Designing a minibinder against the bacterial UPF0311 protein IPL39_12700

Target sequence: MYPRLFALCCVVAGLFPAPGRAAPPLSVAPLQTEFVYEAIVTIDQPVEVGATPHGQRRYIPITGGTFEGTKIRGTILPGGADWQTSRPDGVTEVDALYSMRADDGTVIIVRNGGVITAGGAYMRTAPRFEAPAGPHAWLNEAQFVGSVSGGPRPGTVIIRVFRVL

Starting binder, 72 residues: SEEEEFDELYREYQELMERNARTRNSTIASKLSSLYELMLRLGFDEDDEEEMMEAARELMEEIEEEEERERR

The predicted pose of the binder on its target:
């Protein structure tokens, strides 16, 4: 009569993390922004260039407009354009170069680069400014971000600009 | 009036674009691209304006149908 031997397997409890435990969330506070101005920019019909050595190109003439914020307001000057590149991955790159005139007569250069994705539903930019010495020089001293959307009328766009704090 | 119809179309278009700003649905993004290009040209081609407004309305309806499918 042979007794059945059950080998007792010692279960080694390793230091395995519990299933379903996520990594700690990002603990860095997000960057804050403050509103600077909103512009209503008038444009003209897009001008198609086509395939160039730098990709599929067009530009959109900037013909005027107005902008208003808590620290600055004025007009968008004609003669600029948004120079666009349509990428093969479906992203449109924007590169607008134009000027604006504050209500005190100061002329400020704007270079607004960014991306259009989600078929046009996502338009985000990082504008840079060149303001002369004077009351608007704070535009030279900060990083900015912005959004673009369709304006209140055909041939207009809304641009909102925010200072990164 | 025709001006009122256009203003309503533009308001609806802006709302549609805003709520889809983070879409990852390629069907929605493709139709949004067509709509965006159509709305960008609207008001410059007087001969085609009513036809373009109707095409824009149809695109918006197609996008809304796809949004509903995505919720299911």
């Amino acid at each position: 009569m042979y007794p059945r031997l059950f080998a007792l397997c010692c279960v080694v409890a390793g230091l395995f993390p519990a299933p379903g435990r996520a990594a700690p969330p990002l603990s860095v506070a997000p960057l804050q922004t403050e509103f600077v101005y909103e512009a209503i920019v008038t444009i003209d019909q897009p001008v198609e260039v086509g395939a160039t050595p730098h990709g599929q190109r067009r530009y959109i003439p900037i013909t005027g407009g107005t902008f208003e914020g808590t620290k600055i307001r004025g007009t968008i000057l004609p003669g600029g354009a948004d120079w666009q590149t349509s990428r093969p991955d479906g992203v449109t790159e924007v590169d607008a170069l134009y000027s604006m005139r504050a209500d005190d007569g100061t002329v400020i250069i704007v270079r607004n680069g960014g991306v259009i994705t989600a078929g046009g539903a996502y338009m985000r930019t990082a504008p840079r400014f060149e303001a002369p010495a004077g009351p608007h020089a704070w535009l030279n001293e900060a990083q900015f971000v912005g959004s673009v959307s369709g304006g209140p009328r055909p041939g207009t766009v809304i641009i909102r600009v925010f200072r990164v704090l | 009036s025709e001006e009122e119809e256009f203003d309503e179309l533009y308001r609806e278009y802006q709302e549609l674009m805003e709520r889809n700003a983070r879409t990852r649905n390629s069907t929605i993004a493709s139709k949004l691209s067509s709509l965006y290009e159509l709305m960008l040209r609207l008001g410059f081609d007087e001969d085609d304006e009513e036809e373009m407004m109707e095409a824009a309305r149809e695109l918006m309806e197609e996008i809304e149908e796809e949004e509903e499918r995505e919720r299911r």

The site combines strands with loops, chiefly target residues 43–46, 118–124 and 150–156, along with Arg58. It offers small side chains, prolines and exposed backbone, and the binder meets it with two helices and their connecting loop. All structures are predicted, and each change is judged by a model's assessment of the interface, with nothing measured. Every candidate is compared with its parent, the best design so far.

1. Ala29Pro/Leu42Val ranks far worse. In the parent, binder Ala29 rests on target Ala118 and binder Leu42 grazes target Pro154, but the candidate cannot be placed reliably. Proline and β-branched valine both suit helices poorly, so either could be disturbing helix 2.

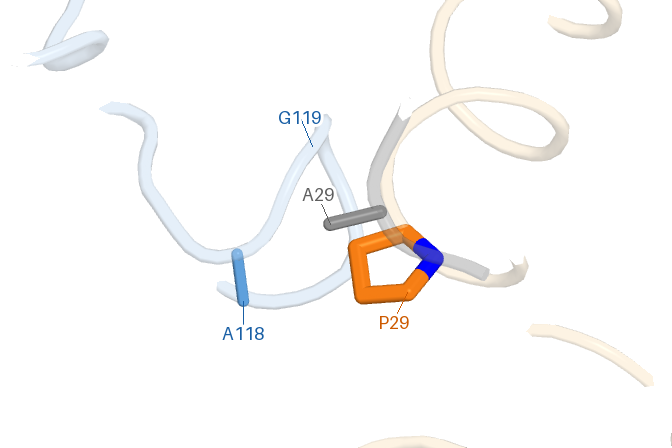
Ala29Pro near target Ala118 and Gly119, with the old side chain gray, the new one orange and target residues blue. Here and below, any dashes link polar atoms that lie close in one sampled model; only those that persist from model to model count as bonds in the text.

2. With Met17Phe, predicted binding is reduced. This helix 1 residue keeps target Gly120 but trades Ala121 for Met123. Nearby, binder Tyr13 gains a hydrogen bond to target Gly150, while binder Thr23 and Leu32 lose target Ala118 and Gly119, respectively. The rigid ring may fit this surface less well than flexible methionine.

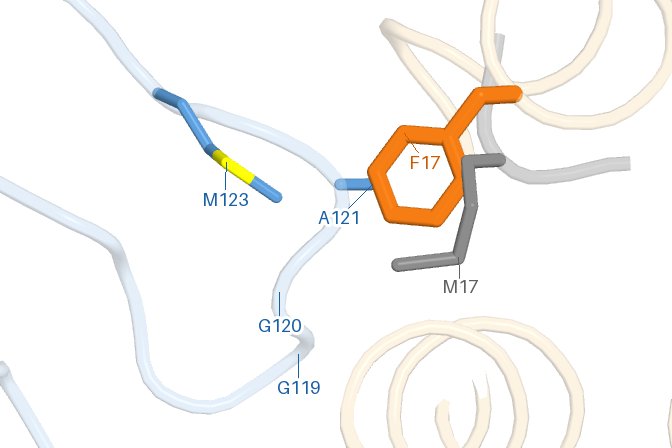
Met17Phe beside target Gly120, Ala121 and Met123.

3. Tyr10Phe/Glu37Leu sends computed binding sharply down, leaving no trustworthy pose. In the parent, Tyr10 of helix 1 lies against target Gly151, Arg153 and Pro154, and Glu37 of helix 2 forms a salt bridge with target Arg58. Losing the hydroxyl, the charge or both could be responsible.

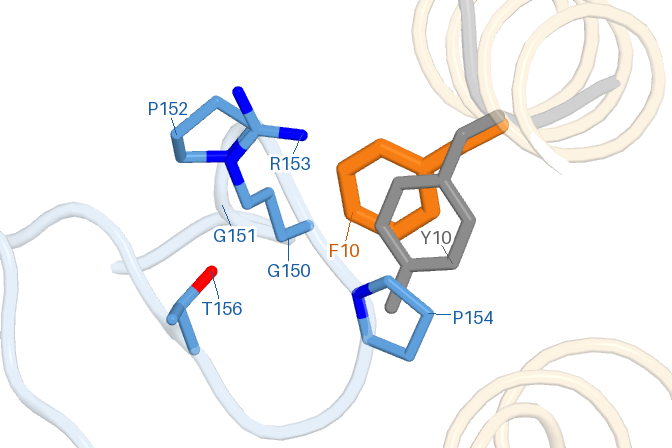
Tyr10Phe, laid onto the parent's pose, near target Gly151, Arg153 and Pro154.

4. Gly43Met ranks better and becomes the parent. Glycine in helix 2 only brushed target Pro154, whereas methionine packs against it. Binder Phe44 also takes over target Pro46 from binder Leu40, and binder Thr23 loses its packing on target Ala118. The added nonpolar contact may help, as may methionine's greater helix propensity.

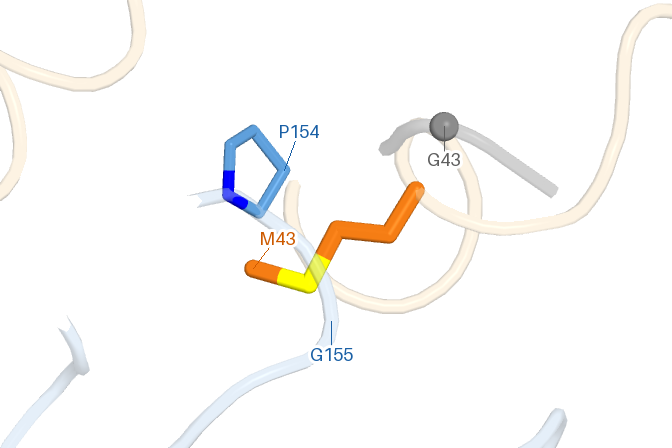
Gly43Met beside target Pro154 and Gly155.

5. Ala29Asn/Phe44Ala is much less likely to bind, by the model, which finds no dependable placement. Binder Ala29 had touched target Ala118, while binder Phe44, in helix 2, covered target Ile43 through Pro46 and Gly155. Removing that ring is the likelier cause, though the changes are not separated.

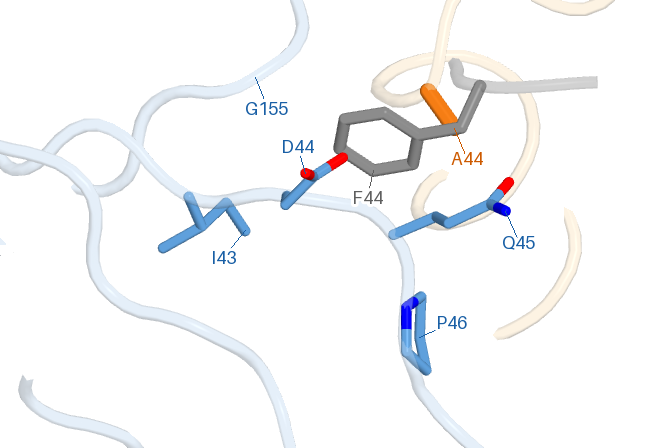
Phe44Ala near target Ile43 through Pro46 and Gly155.

6. Asn20Lys/Ala29Asp leaves predicted binding essentially unchanged, and the parent stays. Binder position 20 remains marginal near target Ala121. Binder Asp29 keeps alanine's contact with target Ala118, and binder Arg24 joins it there. Position 29 apparently accepts a small polar group, which strengthens the suspicion against Phe44Ala.

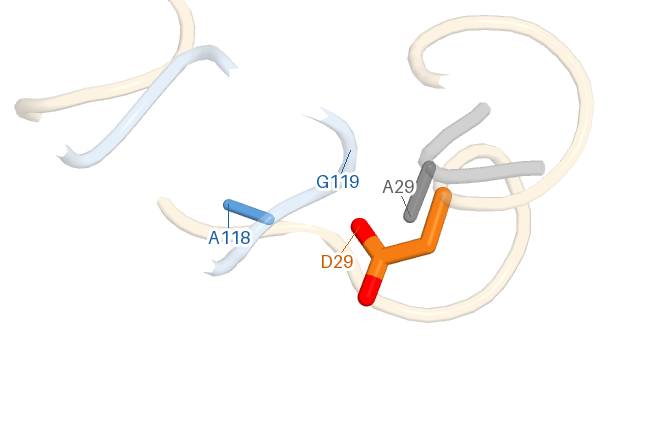
Ala29Asp beside target Ala118 and Gly119.

7. Ala21Glu/Arg22Gly outperforms the parent in silico and is carried forward. In the binder's loop, position 21 exchanges packing on target Ala121 for a salt bridge with target Arg124. Binder Arg22 had no lasting contact, but Gly22 makes a backbone hydrogen bond with target Ala121. Charge pairing and a more pliable loop could both contribute.

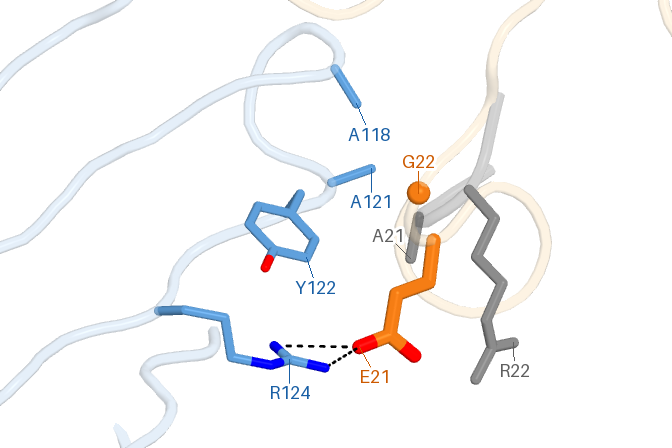
Ala21Glu/Arg22Gly near target Ala121, Tyr122 and Arg124.

8. Phe6Asn ranks about level with the parent and is not kept. The phenylalanine in helix 1 leaned on target Pro154, and asparagine makes no persistent contact. That piece of packing seems dispensable.

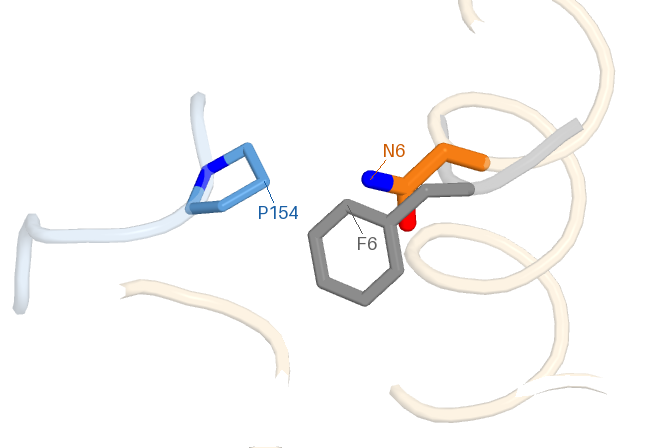
Phe6Asn near target Pro154.

9. For Met17Leu/Phe44Tyr, computed binding goes down. Binder Leu17 keeps target Gly120 and adds Ala121. Binder Tyr44 still covers target Asp44 through Pro46, but hydrogen-bonds to the backbone of Ile43 where phenylalanine packed against that residue. Little is visibly lost, so the contacts do not explain the drop.

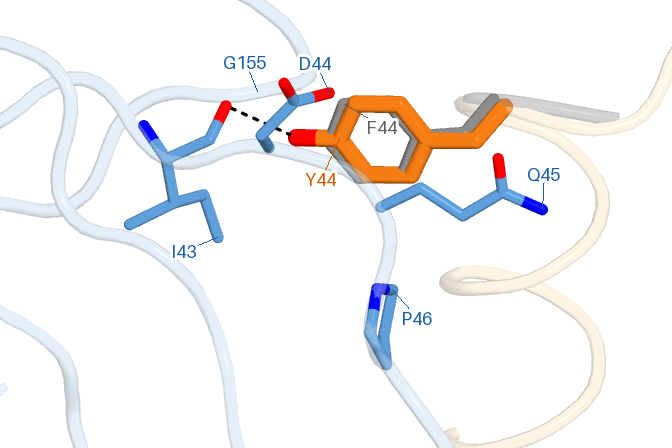
Phe44Tyr against target Ile43 through Pro46.

10. Phe6Leu/Leu32Ala underperforms in silico. Binder Leu6 lets go of target Pro154, while Ala32 in helix 2 still touches target Gly119. Since Phe6Asn gave up the same contact harmlessly, suspicion falls on position 32, where alanine may be too small to fill the space.

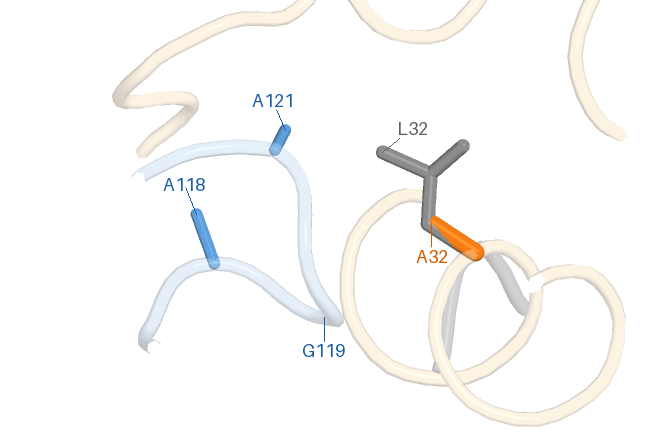
Leu32Ala near target Ala118, Gly119 and Ala121.

11. Predicted binding is reduced by Glu21Asn/Leu32Phe. Neutral binder Asn21 loses the salt bridge and only skims target Ala121, Tyr122 and Arg124. Binder Phe32 meets target Gly119, as leucine did. The missing charge is the visible loss, although the bulkier ring could also cost something.

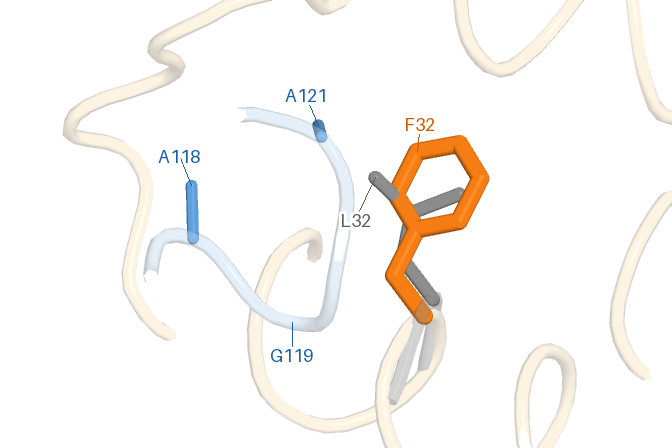
Leu32Phe near target Ala118, Gly119 and Ala121.

12. Glu21Thr/Leu32Phe ranks worse than the parent. Binder Thr21 likewise gives up the salt bridge, making only glancing contact with target Ala121 and Arg124, and binder Phe32 stays on target Gly119. This fits a need for negative charge at 21, but both neutral replacements came with Phe32, so neither position can be blamed alone.

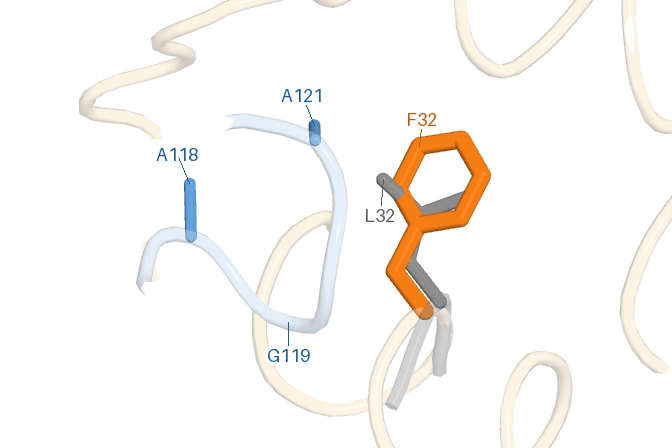
Leu32Phe beside target Gly119, with Ala118 and Ala121.

13. Tyr10Pro greatly reduces predicted binding. In this parent, binder Tyr10 hydrogen-bonds to the backbone of target Gly151 and packs on Arg153 and Pro154; proline keeps none of this. Binder Phe6 also leaves target Pro154, and binder Gln14 loses its hydrogen bonds to target Gly150 and Gly151, though binder Phe44 regains target Gly155. Proline probably distorts helix 1 besides removing the ring.

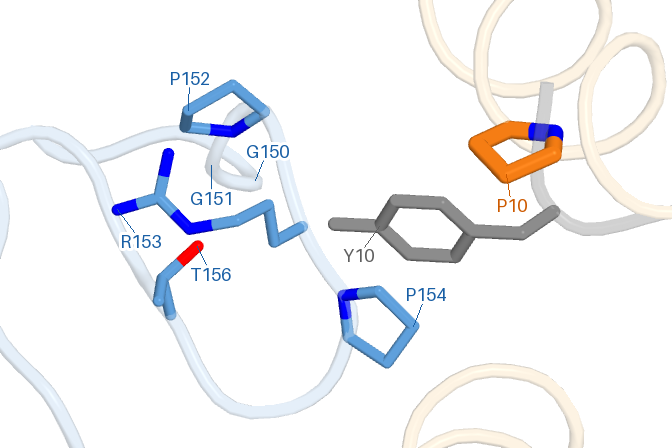
Tyr10Pro near target Gly151, Arg153 and Pro154.

14. Thr23Gln/Glu37His is less likely to bind, by the model. Binder loop position 23 stays at the fringe of target Ala118, but binder His37, probably uncharged, scarcely reaches target Arg58, and the salt bridge is gone. Binder Gly22 also loses its hydrogen bond to target Ala121, while binder Glu21 gains packing on target Tyr122. The lost charge pair is a plausible cause, consistent with the Glu37Leu candidate.

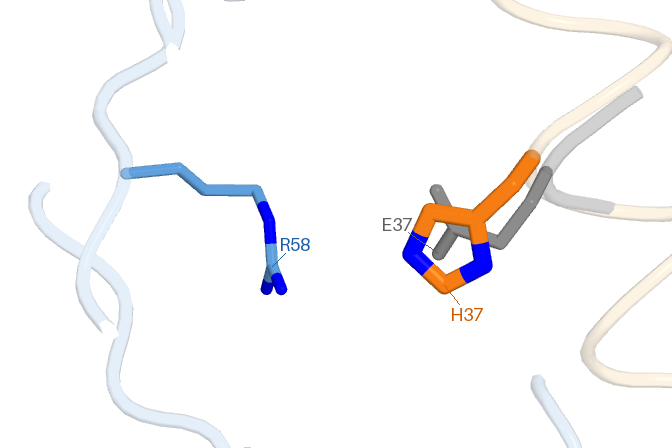
Glu37His near target Arg58.

15. Gly22Asp/Ser33Lys makes no real difference to computed binding and is set aside. Binder Lys33, in helix 2, keeps serine's backbone hydrogen bond with target Gly119, which needs no particular side chain. Binder Asp22 drops the bond to target Ala121, on which binder Glu21 now packs. That bond therefore looks replaceable, hinting that Glu21 mattered more in candidate 7.

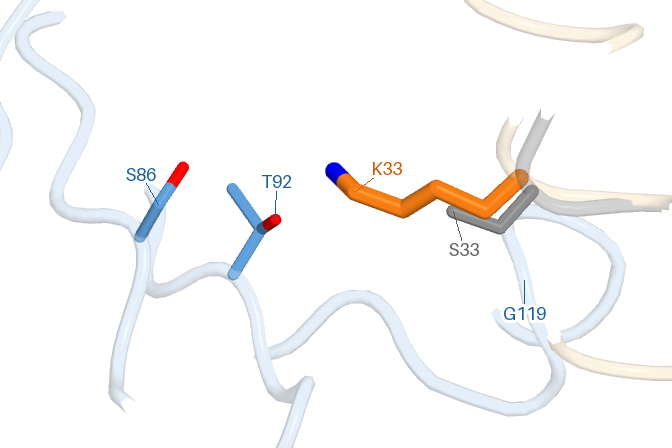
Ser33Lys near target Ser86, Thr92 and Gly119.

16. With Phe44His, the design ranks far worse. Binder His44 still touches target Asp44 and Gln45, and hydrogen-bonds to the Gln45 backbone, but loses Ile43 and Pro46. A smaller, polar ring seems a poor substitute against those nonpolar side chains. As in the Tyr44 candidate, a new hydrogen bond brings no net benefit.

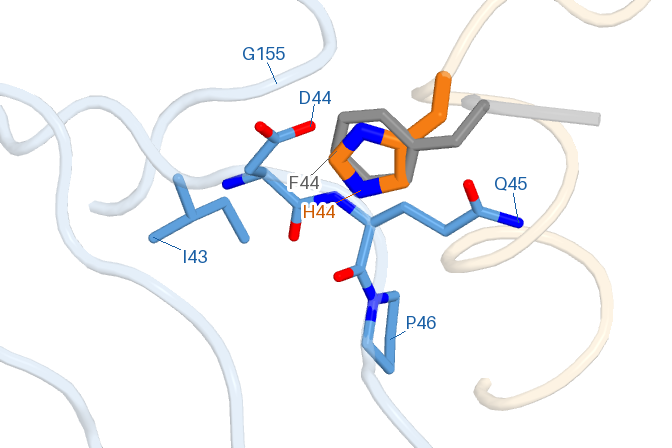
Phe44His against target Ile43 through Pro46.

17. Tyr13Phe/Gln14Asn improves predicted binding and is kept. In helix 1, position 13 has no stable target contact before or after. The shorter Asn14 packs on target Gly150, giving up glutamine's hydrogen bonds to the Gly150 and Gly151 backbone, and binder Tyr10 gains packing on target Gly151. The helix may sit more snugly, but the contacts do not clearly explain the gain or say which change supplies it.

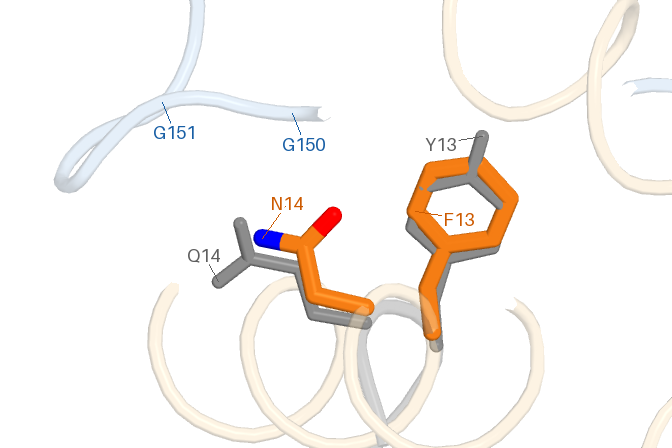
Tyr13Phe/Gln14Asn near target Gly150 and Gly151.

The best design carries Tyr13Phe/Gln14Asn/Ala21Glu/Arg22Gly/Gly43Met. It ranks far better than the start, and its interface is predicted with confidence.

Final sequence: SEEEEFDELYREFNELMERNEGTRNSTIASKLSSLYELMLRLMFDEDDEEEMMEAARELMEEIEEEEERERR

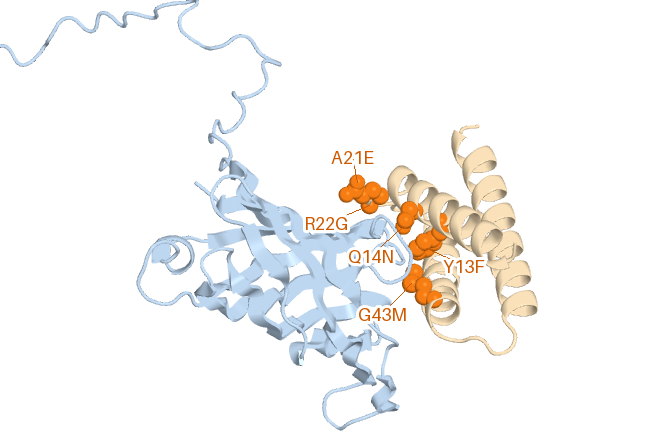
The whole final complex, with the target pale blue, the binder pale orange and side chains that differ from the start as orange spheres.

The predictions favor a binder with two aromatic anchors: Phe44 across target Ile43 through Pro46, and Tyr10 along target Gly151, Arg153 and Pro154, where it both packs and hydrogen-bonds to backbone. They also favor glutamates at binder positions 21 and 37, facing target Arg124 and Arg58, although neither was changed alone. Between these, binder Met17 and Leu32 suit the small residues of target 119–121, and binder Tyr36, never varied, packs on target Met123. Phe13 with Asn14 is preferred in helix 1, and methionine beats glycine at binder position 43, although its contact with target Pro154 is not among the final design's steady ones.

Binder positions 6, 20, 22, 29 and 33 tolerate some polar substitutions. The model argues against proline in the helices, smaller or more polar replacements for Phe44, neutralizing either glutamate, and a ring at position 17; more tentatively, it disfavors shrinking or enlarging Leu32.